# Fitting an antibody to a charged helical surface

A helical surface that mixes lysines, aspartates, amides and small hydrophobic side chains poses a problem of placement. Charged and polar groups give up water when buried, so they need well-positioned partners, while nonpolar patches need a cover of matching shape. Here the surface belongs to a DUF5082 domain-containing protein from an Erysipelotrichaceae bacterium, and the binder is an antibody Fv.

Target sequence: MSDIFKDLEDVVSDVVKDVEKNLNKLGEKIDKESKKLDIKSQIGNHERKIRQNYTKLGKAYYNNLENNESMTQVDIIVDSIKANLKVVELLKKQLDDLD

Starting heavy and light chains: VH: QVQLQESGPGLVKPSETLSLTCTVSGGSISDYFWTWIRQPPGKGLEWIGYIDFSGFTRYNPSLKSRVTISVDTSKSQFSLKLSSVTAADTAVYYCATLGRIGDTDVYGLDVWGHGTTVTVSS VL: DIQMTQSPSSVSASVGDRVTITCRASQGINKLLAWYQQKPGKAPKLLIYAASSLQSGVPSRFSGSGSGTDFTLTISSLQPEDFATYYCQQHHSSLLTFGQGTKVEIK

Folding the sequences together gives this model.
């Protein structure tokens, strides 16, 4: 009688410990994936800015050649491209470190 | 809805270094070039320089030898240091955003801080 | 370095008047000119960018025009809150430069 109850208590205790361990692993996995999604969203935003600026430079150069229009804000646009490229590089490294 | 607020000492002694901080709220420090502009009493506006999230700077050539702009992304702050000050450096100092205006691909100065007065006096 | 010259240095006007301010650049800046309004003790406020584009929240009585070297700011019907100093500023390149200002005063 007492041996049966002690064996049952030991089994229940082991099950509770296994459930806690699995819940902690799930919580860590969810947190890690949430961080990855946030980083990917930031990368996407910066890459969009880079493409917009490349497009603006390309249009400016085309119009300079074909319509003799002066190019404007070139140094500011280039500074923006450099900054966003640097940020994307750093974010991609952070993303790789989470794998 | 970016908001900017300048802070720092209002009085600086000649030959010392003027040091100001701009605190950014309501936006991301990585979204703009962060700009310093000053206005001497009763006079016009003078661009000092700007910095971006990556630490890249551009300075007004007339001030370049004395100016340092820096950024602290963890605090959403950027700062101005102007060395070897004289009475000519007495001004209201503004921080401002330089970035795309609205839905356009045009860069411009848009949001300004409230300004902080710095007096250089013995 | 692109120098910006405003005229007049001041204008005396009444509520309801049309006010025109001019700005001249020392070299061509395409349409990359901004206009700012500054009231005493306050920071400048962007009114117009790219010569003629009205900033969000700015009343339609403000308009800008020009290209190349010659630019104008017009206030079609002056209001009491429009008494201020106005600055032009070129944003053609990273070395940003401002005009010396035009003060609009009550007559």
């Amino acid at each position: 009688m007492s041996d049966i109850f002690k064996d049952l208590e030991d089994v229940v205790s082991d099950v509770v410990k296994d459930v806690e361990k699995n819940l902690n692993k799930l919580g860590e996995k969810i947190d890690k994936e949430s961080k990855k999604l946030d980083i990917k969203s930031q990368i996407g935003n910066h890459e969009r800015k880079i493409r917009q600026n490349y497009t603006k430079l390309g249009k400016a150069y085309y119009n300079n050649l074909e319509n003799n229009e002066s190019m404007t804000q070139v140094d500011i646009i280039v500074d923006s491209i450099k900054a966003n490229l640097k940020v994307v590089e750093l974010l991609k490294k952070q993303l790789d470190d989470l794998d | 809805q970016v908001q900017l607020q300048e802070s720092g000492p209002g009085l600086v002694k000649p030959s010392e270094t003027l040091s100001l901080t701009c605190t950014v709220s309501g936006g991301s420090i990585s979204d703009y070039f962060w700009t310093w502009i000053r206005q001497p009493p009763g006079k016009g506006l003078e661009w000092i320089g700007y910095i971006d999230f990556s630490g890249f700077t551009r300075y007004n050539p007339s001030l370049k030898s004395r100016v340092t702009i820096s950024v602290d992304t963890s605090k959403s702050q950027f700062s101005l240091k102007l060395s070897s000050v004289t009475a000519a450096d007495t001004a209201v100092y503004y921080c401002a955003t330089l970035g795309r205006i609205g839905d356009t691909d045009v860069y411009g100065l848009d949001v300004w801080g409230h300004g902080t007065t710095v007096t250089v006096s013995s | 370095d692109i120098q910006m010259t405003q005229s007049p240095s001041s204008v005396s006007a009444s509520v309801g008047d049309r006010v025109t301010i001019t700005c001249r650049a020392s070299q061509g800046i395409n349409k990359l000119l901004a206009w700012y309004q500054q009231k005493p003790g306050k920071a400048p406020k962007l009114l117009i960018y790219a010569a003629s584009s009205l900033q969000s929240g700015v009343p339609s009585r403000f308009s800008g025009s020009g290209s190349g070297t010659d630019f104008t700011l017009t206030i079609s019907s002056l209001q009491p809150e429009d008494f201020a100093t106005y600055y032009c500023q070129q944003h053609h390149s990273s070395l940003l430069t401002f005009g010396q200002g035009t003060k609009v005063e009550i007559k």

Numbering runs sequentially along each chain. Every structure, and every gain, loss or neutral result, is a computational estimate rather than a measurement. Each step edits the baseline, the best design so far, and is compared with it.

## Heavy-chain S30D and D52Y

Heavy-chain S30D and D52Y give a large predicted gain and enter the baseline. In CDR-H1, S30 only grazes the target's H46 and K49, whereas D30 rests against H46 and binds K49 through a salt bridge and a backbone hydrogen bond. In CDR-H2, D52 meets only target A83; Y52 covers A83, N84 and V87 and hydrogen-bonds to N84. An acid facing lysine and a ring over a partly nonpolar patch both plausibly help, though the pose also shifts.

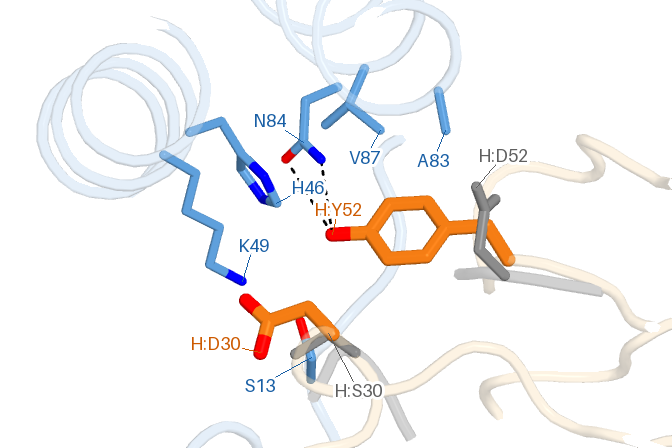
Heavy-chain S30D and D52Y near target H46, K49, A83, N84 and V87, with the old binder laid onto the new pose, old side chains gray, new ones orange and target residues blue. Dashes in these pictures mark polar contacts in a single prediction; only those that persist from model to model count as bonds in the text.

## Heavy-chain Y52R and light-chain H91Y

With heavy-chain Y52R and light-chain H91Y, the design ranks far worse and cannot be placed reliably. Arginine substitutes a flexible cation for the ring over target A83 and N84, while H91, in CDR-L3, is a hydrogen-bond partner of target Q73. Either change could be responsible.

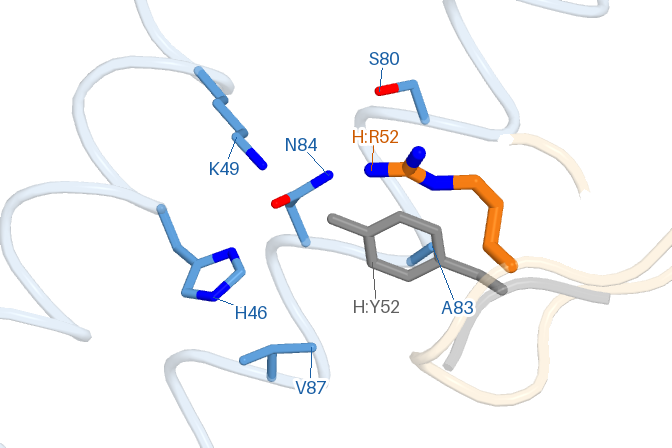
Heavy-chain Y52R laid onto the earlier pose, near target A83, N84 and V87.

## Heavy-chain D30S and Y52V

Predicted affinity is much lower after heavy-chain D30S and Y52V. The pose moves, and neither new residue keeps a lasting contact. Serine lacks the charge to pair with target K49, and valine is probably too short to span the patch around target N84.

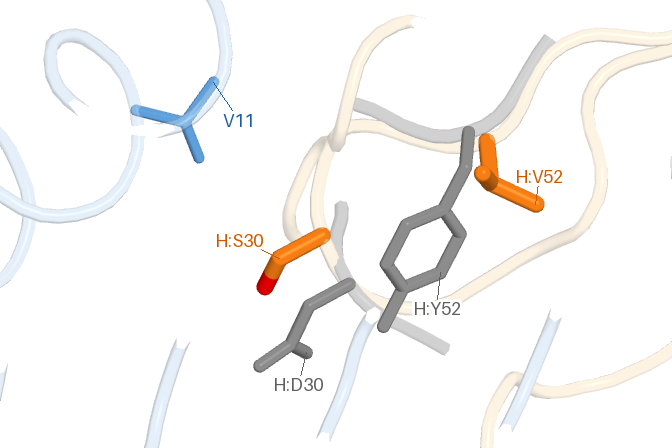
Heavy-chain D30S and Y52V with target V11, the old binder laid onto the new pose.

## Heavy-chain D31G and Y107E

Heavy-chain D31G with Y107E brings a large predicted loss and leaves the pose uncertain. Glycine removes the acid that pairs with target K49. In CDR-H3, glutamate replaces a ring lying against target Q73 and I76, and a charge is likely a poor neighbour for isoleucine.

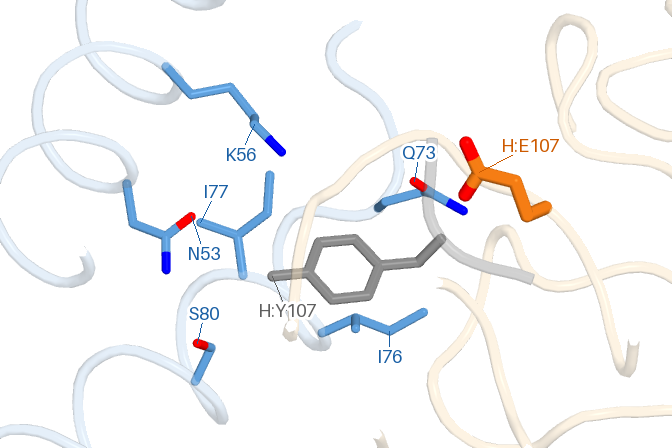
Heavy-chain Y107E laid onto the earlier pose, near target Q73, I76 and S80.

## Heavy-chain S54F and light-chain S93R

Heavy-chain S54F and light-chain S93R are together predicted to be very harmful, with no dependable pose. The heavy-chain serine only brushes target A83 and V87, and the light-chain serine D75 and I76. Such faint contacts do not explain the loss, though the larger replacements may lack room.

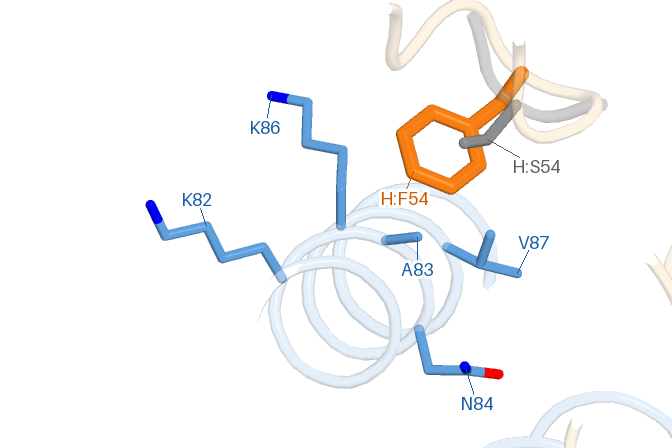
Heavy-chain S54F near target A83, K86 and V87.

## Heavy-chain D30R and D105W

The variant carrying heavy-chain D30R and D105W ranks far worse, and its placement is unresolved. Both edits remove acids beside target lysines. R30 would bring like charge toward K49, and W105 puts a bulky, uncharged ring where aspartate lies against K56.

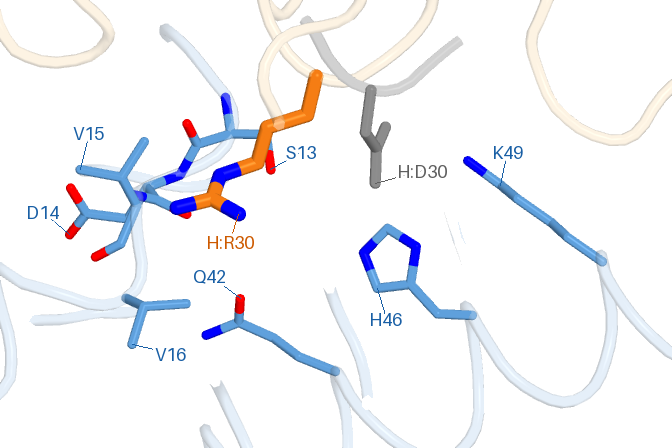
Heavy-chain D30R laid onto the earlier pose, near target H46 and K49.

## Heavy-chain D31S and light-chain L32N

Heavy-chain D31S plus light-chain L32N is expected to make a weaker binder. S31 loses the salt bridge to target K49. In CDR-L1, N32 trades leucine's packing against target T72 and Q73 for a hydrogen bond to T72. The pose shifts and heavy-chain D105 gains a salt bridge to target K56, but the new polar contacts apparently fall short of compensating.

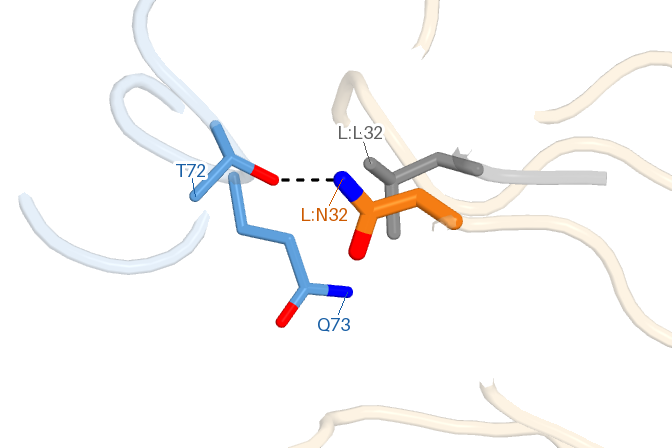
Light-chain L32N beside target T72 and Q73.

## Heavy-chain F33L and light-chain N30Y

A large predicted loss follows heavy-chain F33L and light-chain N30Y, and no trustworthy pose emerges. Leucine may not reproduce the flat contact of F33 with target D79 and S80. Tyrosine may be too large for the place where N30 hydrogen-bonds to target S70 and touches T72.

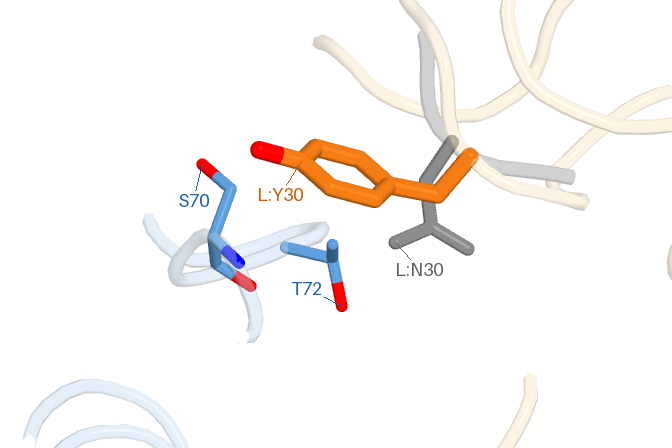
Light-chain N30Y beside target S70 and T72.

## Heavy-chain Y50N and F56W

Heavy-chain Y50N and F56W make predicted affinity much lower. Y50 hydrogen-bonds to target D79, which the shorter asparagine apparently cannot reach. W56 keeps phenylalanine's contacts with target D79 and A83 but loses K82, so the larger ring covers no new residue.

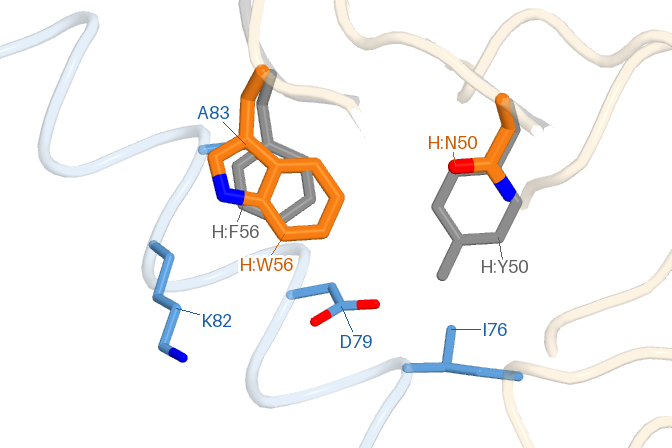
Heavy-chain Y50N and F56W near target D79, K82 and A83.

## Light-chain L32N and S94T

Light-chain L32N with S94T ranks far worse. N32 again exchanges packing for a hydrogen bond to target T72, and light-chain N30 and H92 lose contact with that threonine. In CDR-L3, T94 touches target D75 and I76 but gives up serine's hydrogen bonds to D75, perhaps because its branch misorients the hydroxyl.

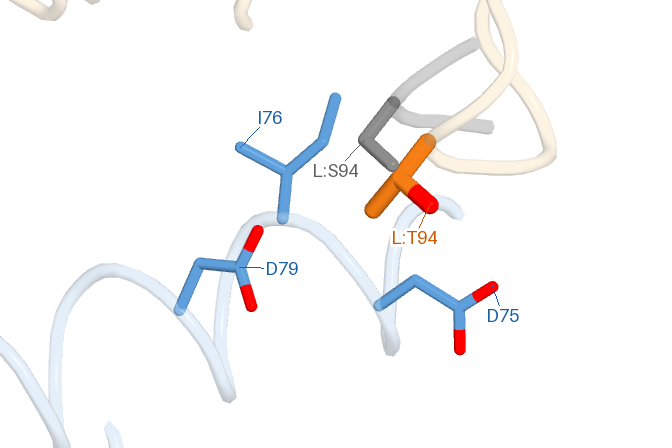
Light-chain S94T near target D75, I76 and D79.

## Heavy-chain S54L and F56I

Heavy-chain S54L and F56I are expected to give a much weaker binder. Locally little seems amiss: L54 now leans on target K86 and V87, and I56 meets target D79, K82 and A83 as phenylalanine does. However, the pose shifts and heavy-chain D30 loses target H46 and K49, which may outweigh the added packing.

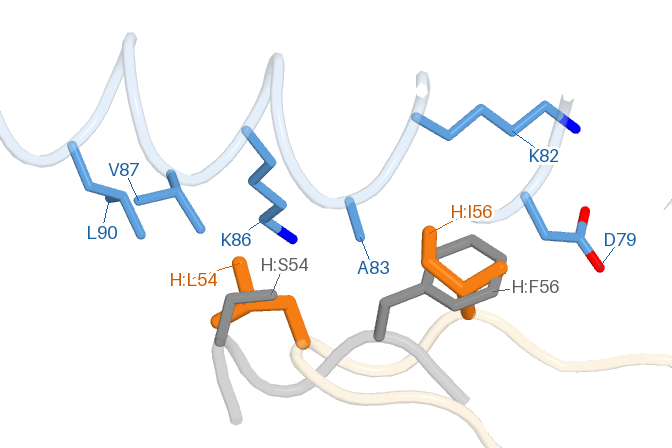
Heavy-chain S54L and F56I near target D79, K82, A83, K86 and V87.

## Heavy-chain F53Y and light-chain S94R

Predicted affinity is higher with heavy-chain F53Y and light-chain S94R, and both join the baseline. Y53 stays against target H46 and adds a hydrogen bond to it, while leaving V87. R94 retains the backbone hydrogen bond to target D75, lies along D75 and I76, and forms salt bridges with D75 and D79. These aspartates sit about a helical turn apart, a spacing that suits arginine's broad charged tip. Heavy-chain D30 also gains a hydrogen bond to target N45. The credit cannot be divided between the edits.

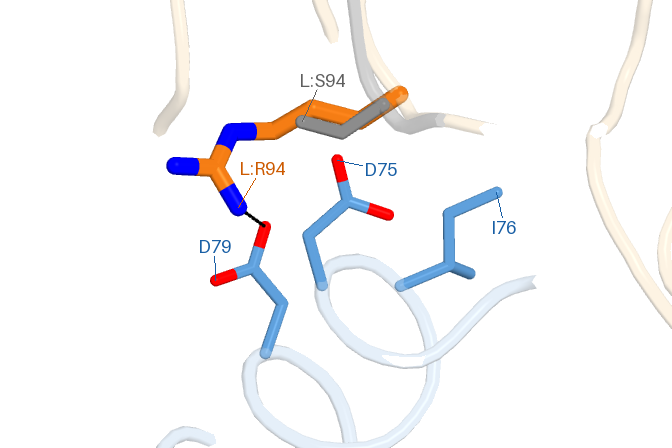
Light-chain S94R near target D75, I76 and D79.

## Heavy-chain Y50N and Y52S

Heavy-chain Y50N and Y52S produce a large predicted loss. N50 again misses target D79, and S52 merely skims A83, abandoning N84. Nearby, heavy-chain D30 and Y53 lose hydrogen bonds, which suggests that the replaced tyrosines also help position their neighbours.

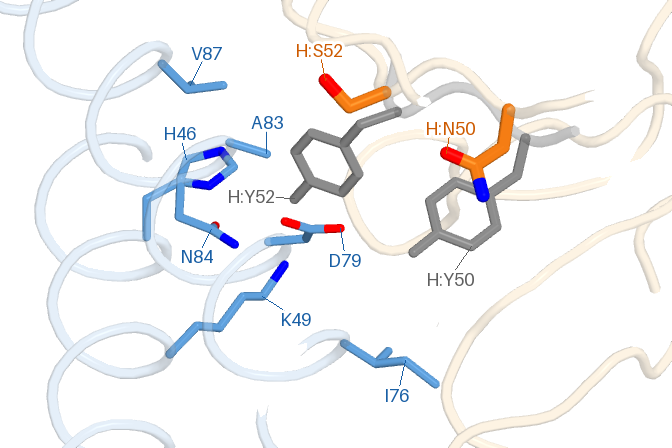
Heavy-chain Y50N and Y52S near target D79, A83 and N84.

## Heavy-chain R58E and light-chain S93L

Heavy-chain R58E combined with light-chain S93L ranks far worse, without a reliable model of the complex. R58, in CDR-H2, forms a salt bridge with target D79 despite lying near K82. Glutamate might suit that lysine but would likely repel the aspartate. L93 adds bulk where serine hardly meets the target, with unknown effect.

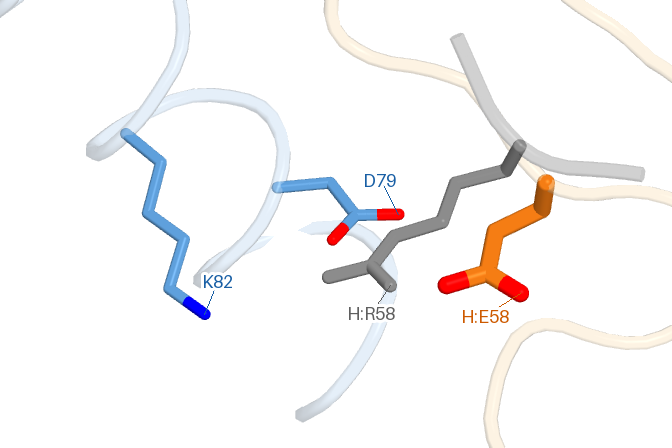
Heavy-chain R58E laid onto the earlier pose, near target D79 and K82.

## Heavy-chain F33Y and light-chain H92I

The pairing of heavy-chain F33Y and light-chain H92I is predicted to be very harmful. Y33 hydrogen-bonds to the target backbone at I76 and S80 and touches I76, but gives up phenylalanine's packing on D79 and S80. I92 loses histidine's contact with target T72 and the backbone-to-backbone hydrogen bond with Q73. Loosening the hold on that target loop may cost more than the new hydroxyl returns.

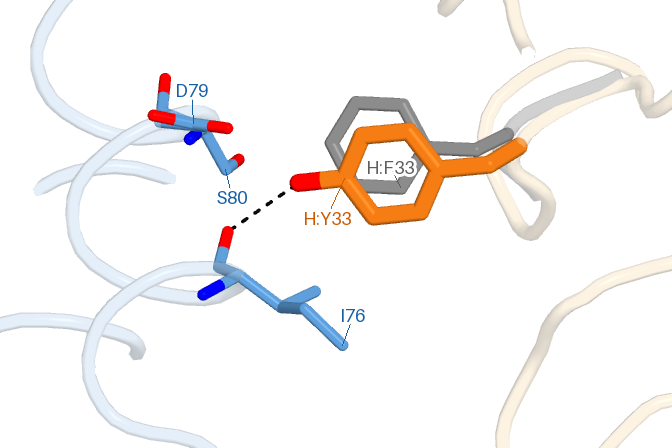
Heavy-chain F33Y near target I76, D79 and S80, with the old binder laid onto the new pose.

## Heavy-chain V106T and light-chain H91Y

Heavy-chain V106T and light-chain H91Y are predicted to be harmless but no improvement, so the baseline stands. T106, like valine, scarcely reaches target Q73. Y91 keeps the backbone hydrogen bond to Q73 and loses the side-chain one, while heavy-chain Y107 gains hydrogen bonds to target N53 and S80. This tolerance points toward heavy-chain Y52R as the cause of the earlier loss involving H91Y, although the baseline differs.

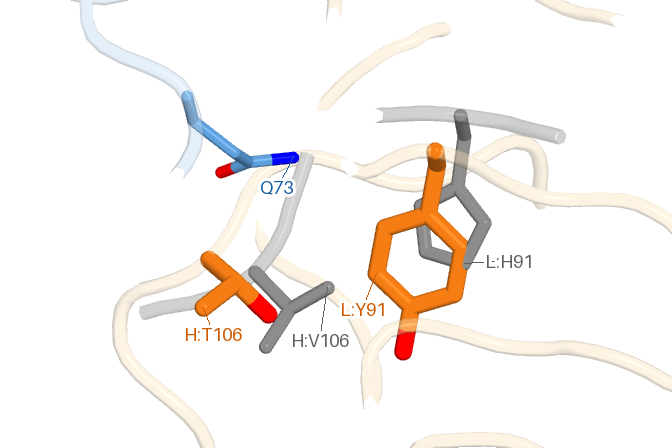
Heavy-chain V106T and light-chain H91Y beside target Q73.

## Heavy-chain D30S and Y52D

Restoring the starting residues through heavy-chain D30S and Y52D makes predicted affinity much lower. S30 keeps the backbone hydrogen bond to target K49 but loses the salt bridge and the contacts with N45 and H46. D52 touches target A83 and no longer N84. The replaced pair thus appears to matter in this baseline too.

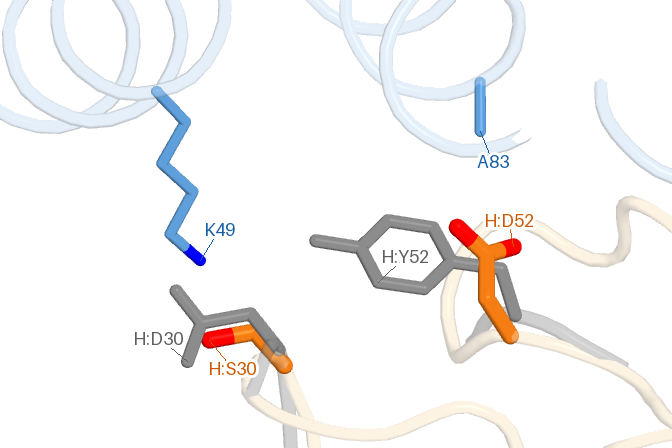
Heavy-chain D30S and Y52D near target K49 and A83, with the old binder laid onto the new pose.

## What this target asks of a binder

The best design carries heavy-chain S30D, D52Y and F53Y with light-chain S94R. It ranks far better than the start, and its interface is modelled with confidence.

Final heavy and light chains: VH: QVQLQESGPGLVKPSETLSLTCTVSGGSIDDYFWTWIRQPPGKGLEWIGYIYYSGFTRYNPSLKSRVTISVDTSKSQFSLKLSSVTAADTAVYYCATLGRIGDTDVYGLDVWGHGTTVTVSS VL: DIQMTQSPSSVSASVGDRVTITCRASQGINKLLAWYQQKPGKAPKLLIYAASSLQSGVPSRFSGSGSGTDFTLTISSLQPEDFATYYCQQHHSRLLTFGQGTKVEIK

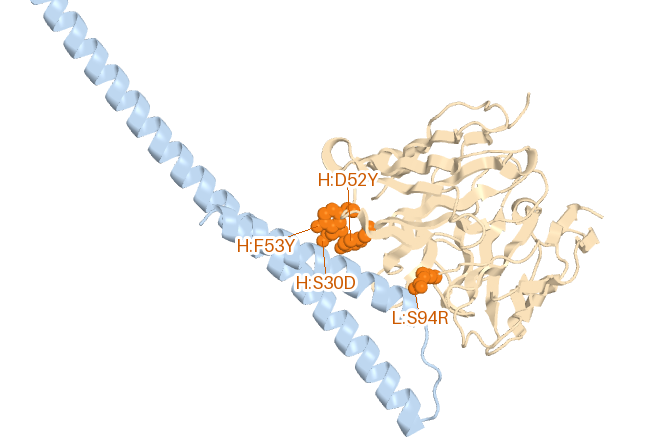
The final complex, with the target pale blue, the binder pale orange and side chains that differ from the start as orange spheres.

Since edits come in pairs, individual preferences remain inferences. The predictions favor matched charges: acids at heavy-chain 30, 31 and 105 beside target K49 and K56, and arginines at heavy-chain 58 facing D79 and light-chain 94 facing D75 and D79.

Along the helices they favor aromatic residues. On the heavy chain, Y50, Y52 and Y53 hydrogen-bond to target D79, N84 and H46 respectively, F33 and F56 cover the stretch from D79 to A83, and Y107 lies on I76. At the target's S70 to Q73 loop, they favor keeping light-chain N30, L32 and H92, while light-chain 91 and heavy-chain 106 show some latitude.

The predictions argue against removing or reversing the paired charges, shrinking the heavy-chain tyrosines at 50 and 52, and enlarging the serines at heavy-chain 54 and light-chain 93. They also disfavor adding a hydrogen bond or hydrophobic contact when established contacts are lost in exchange.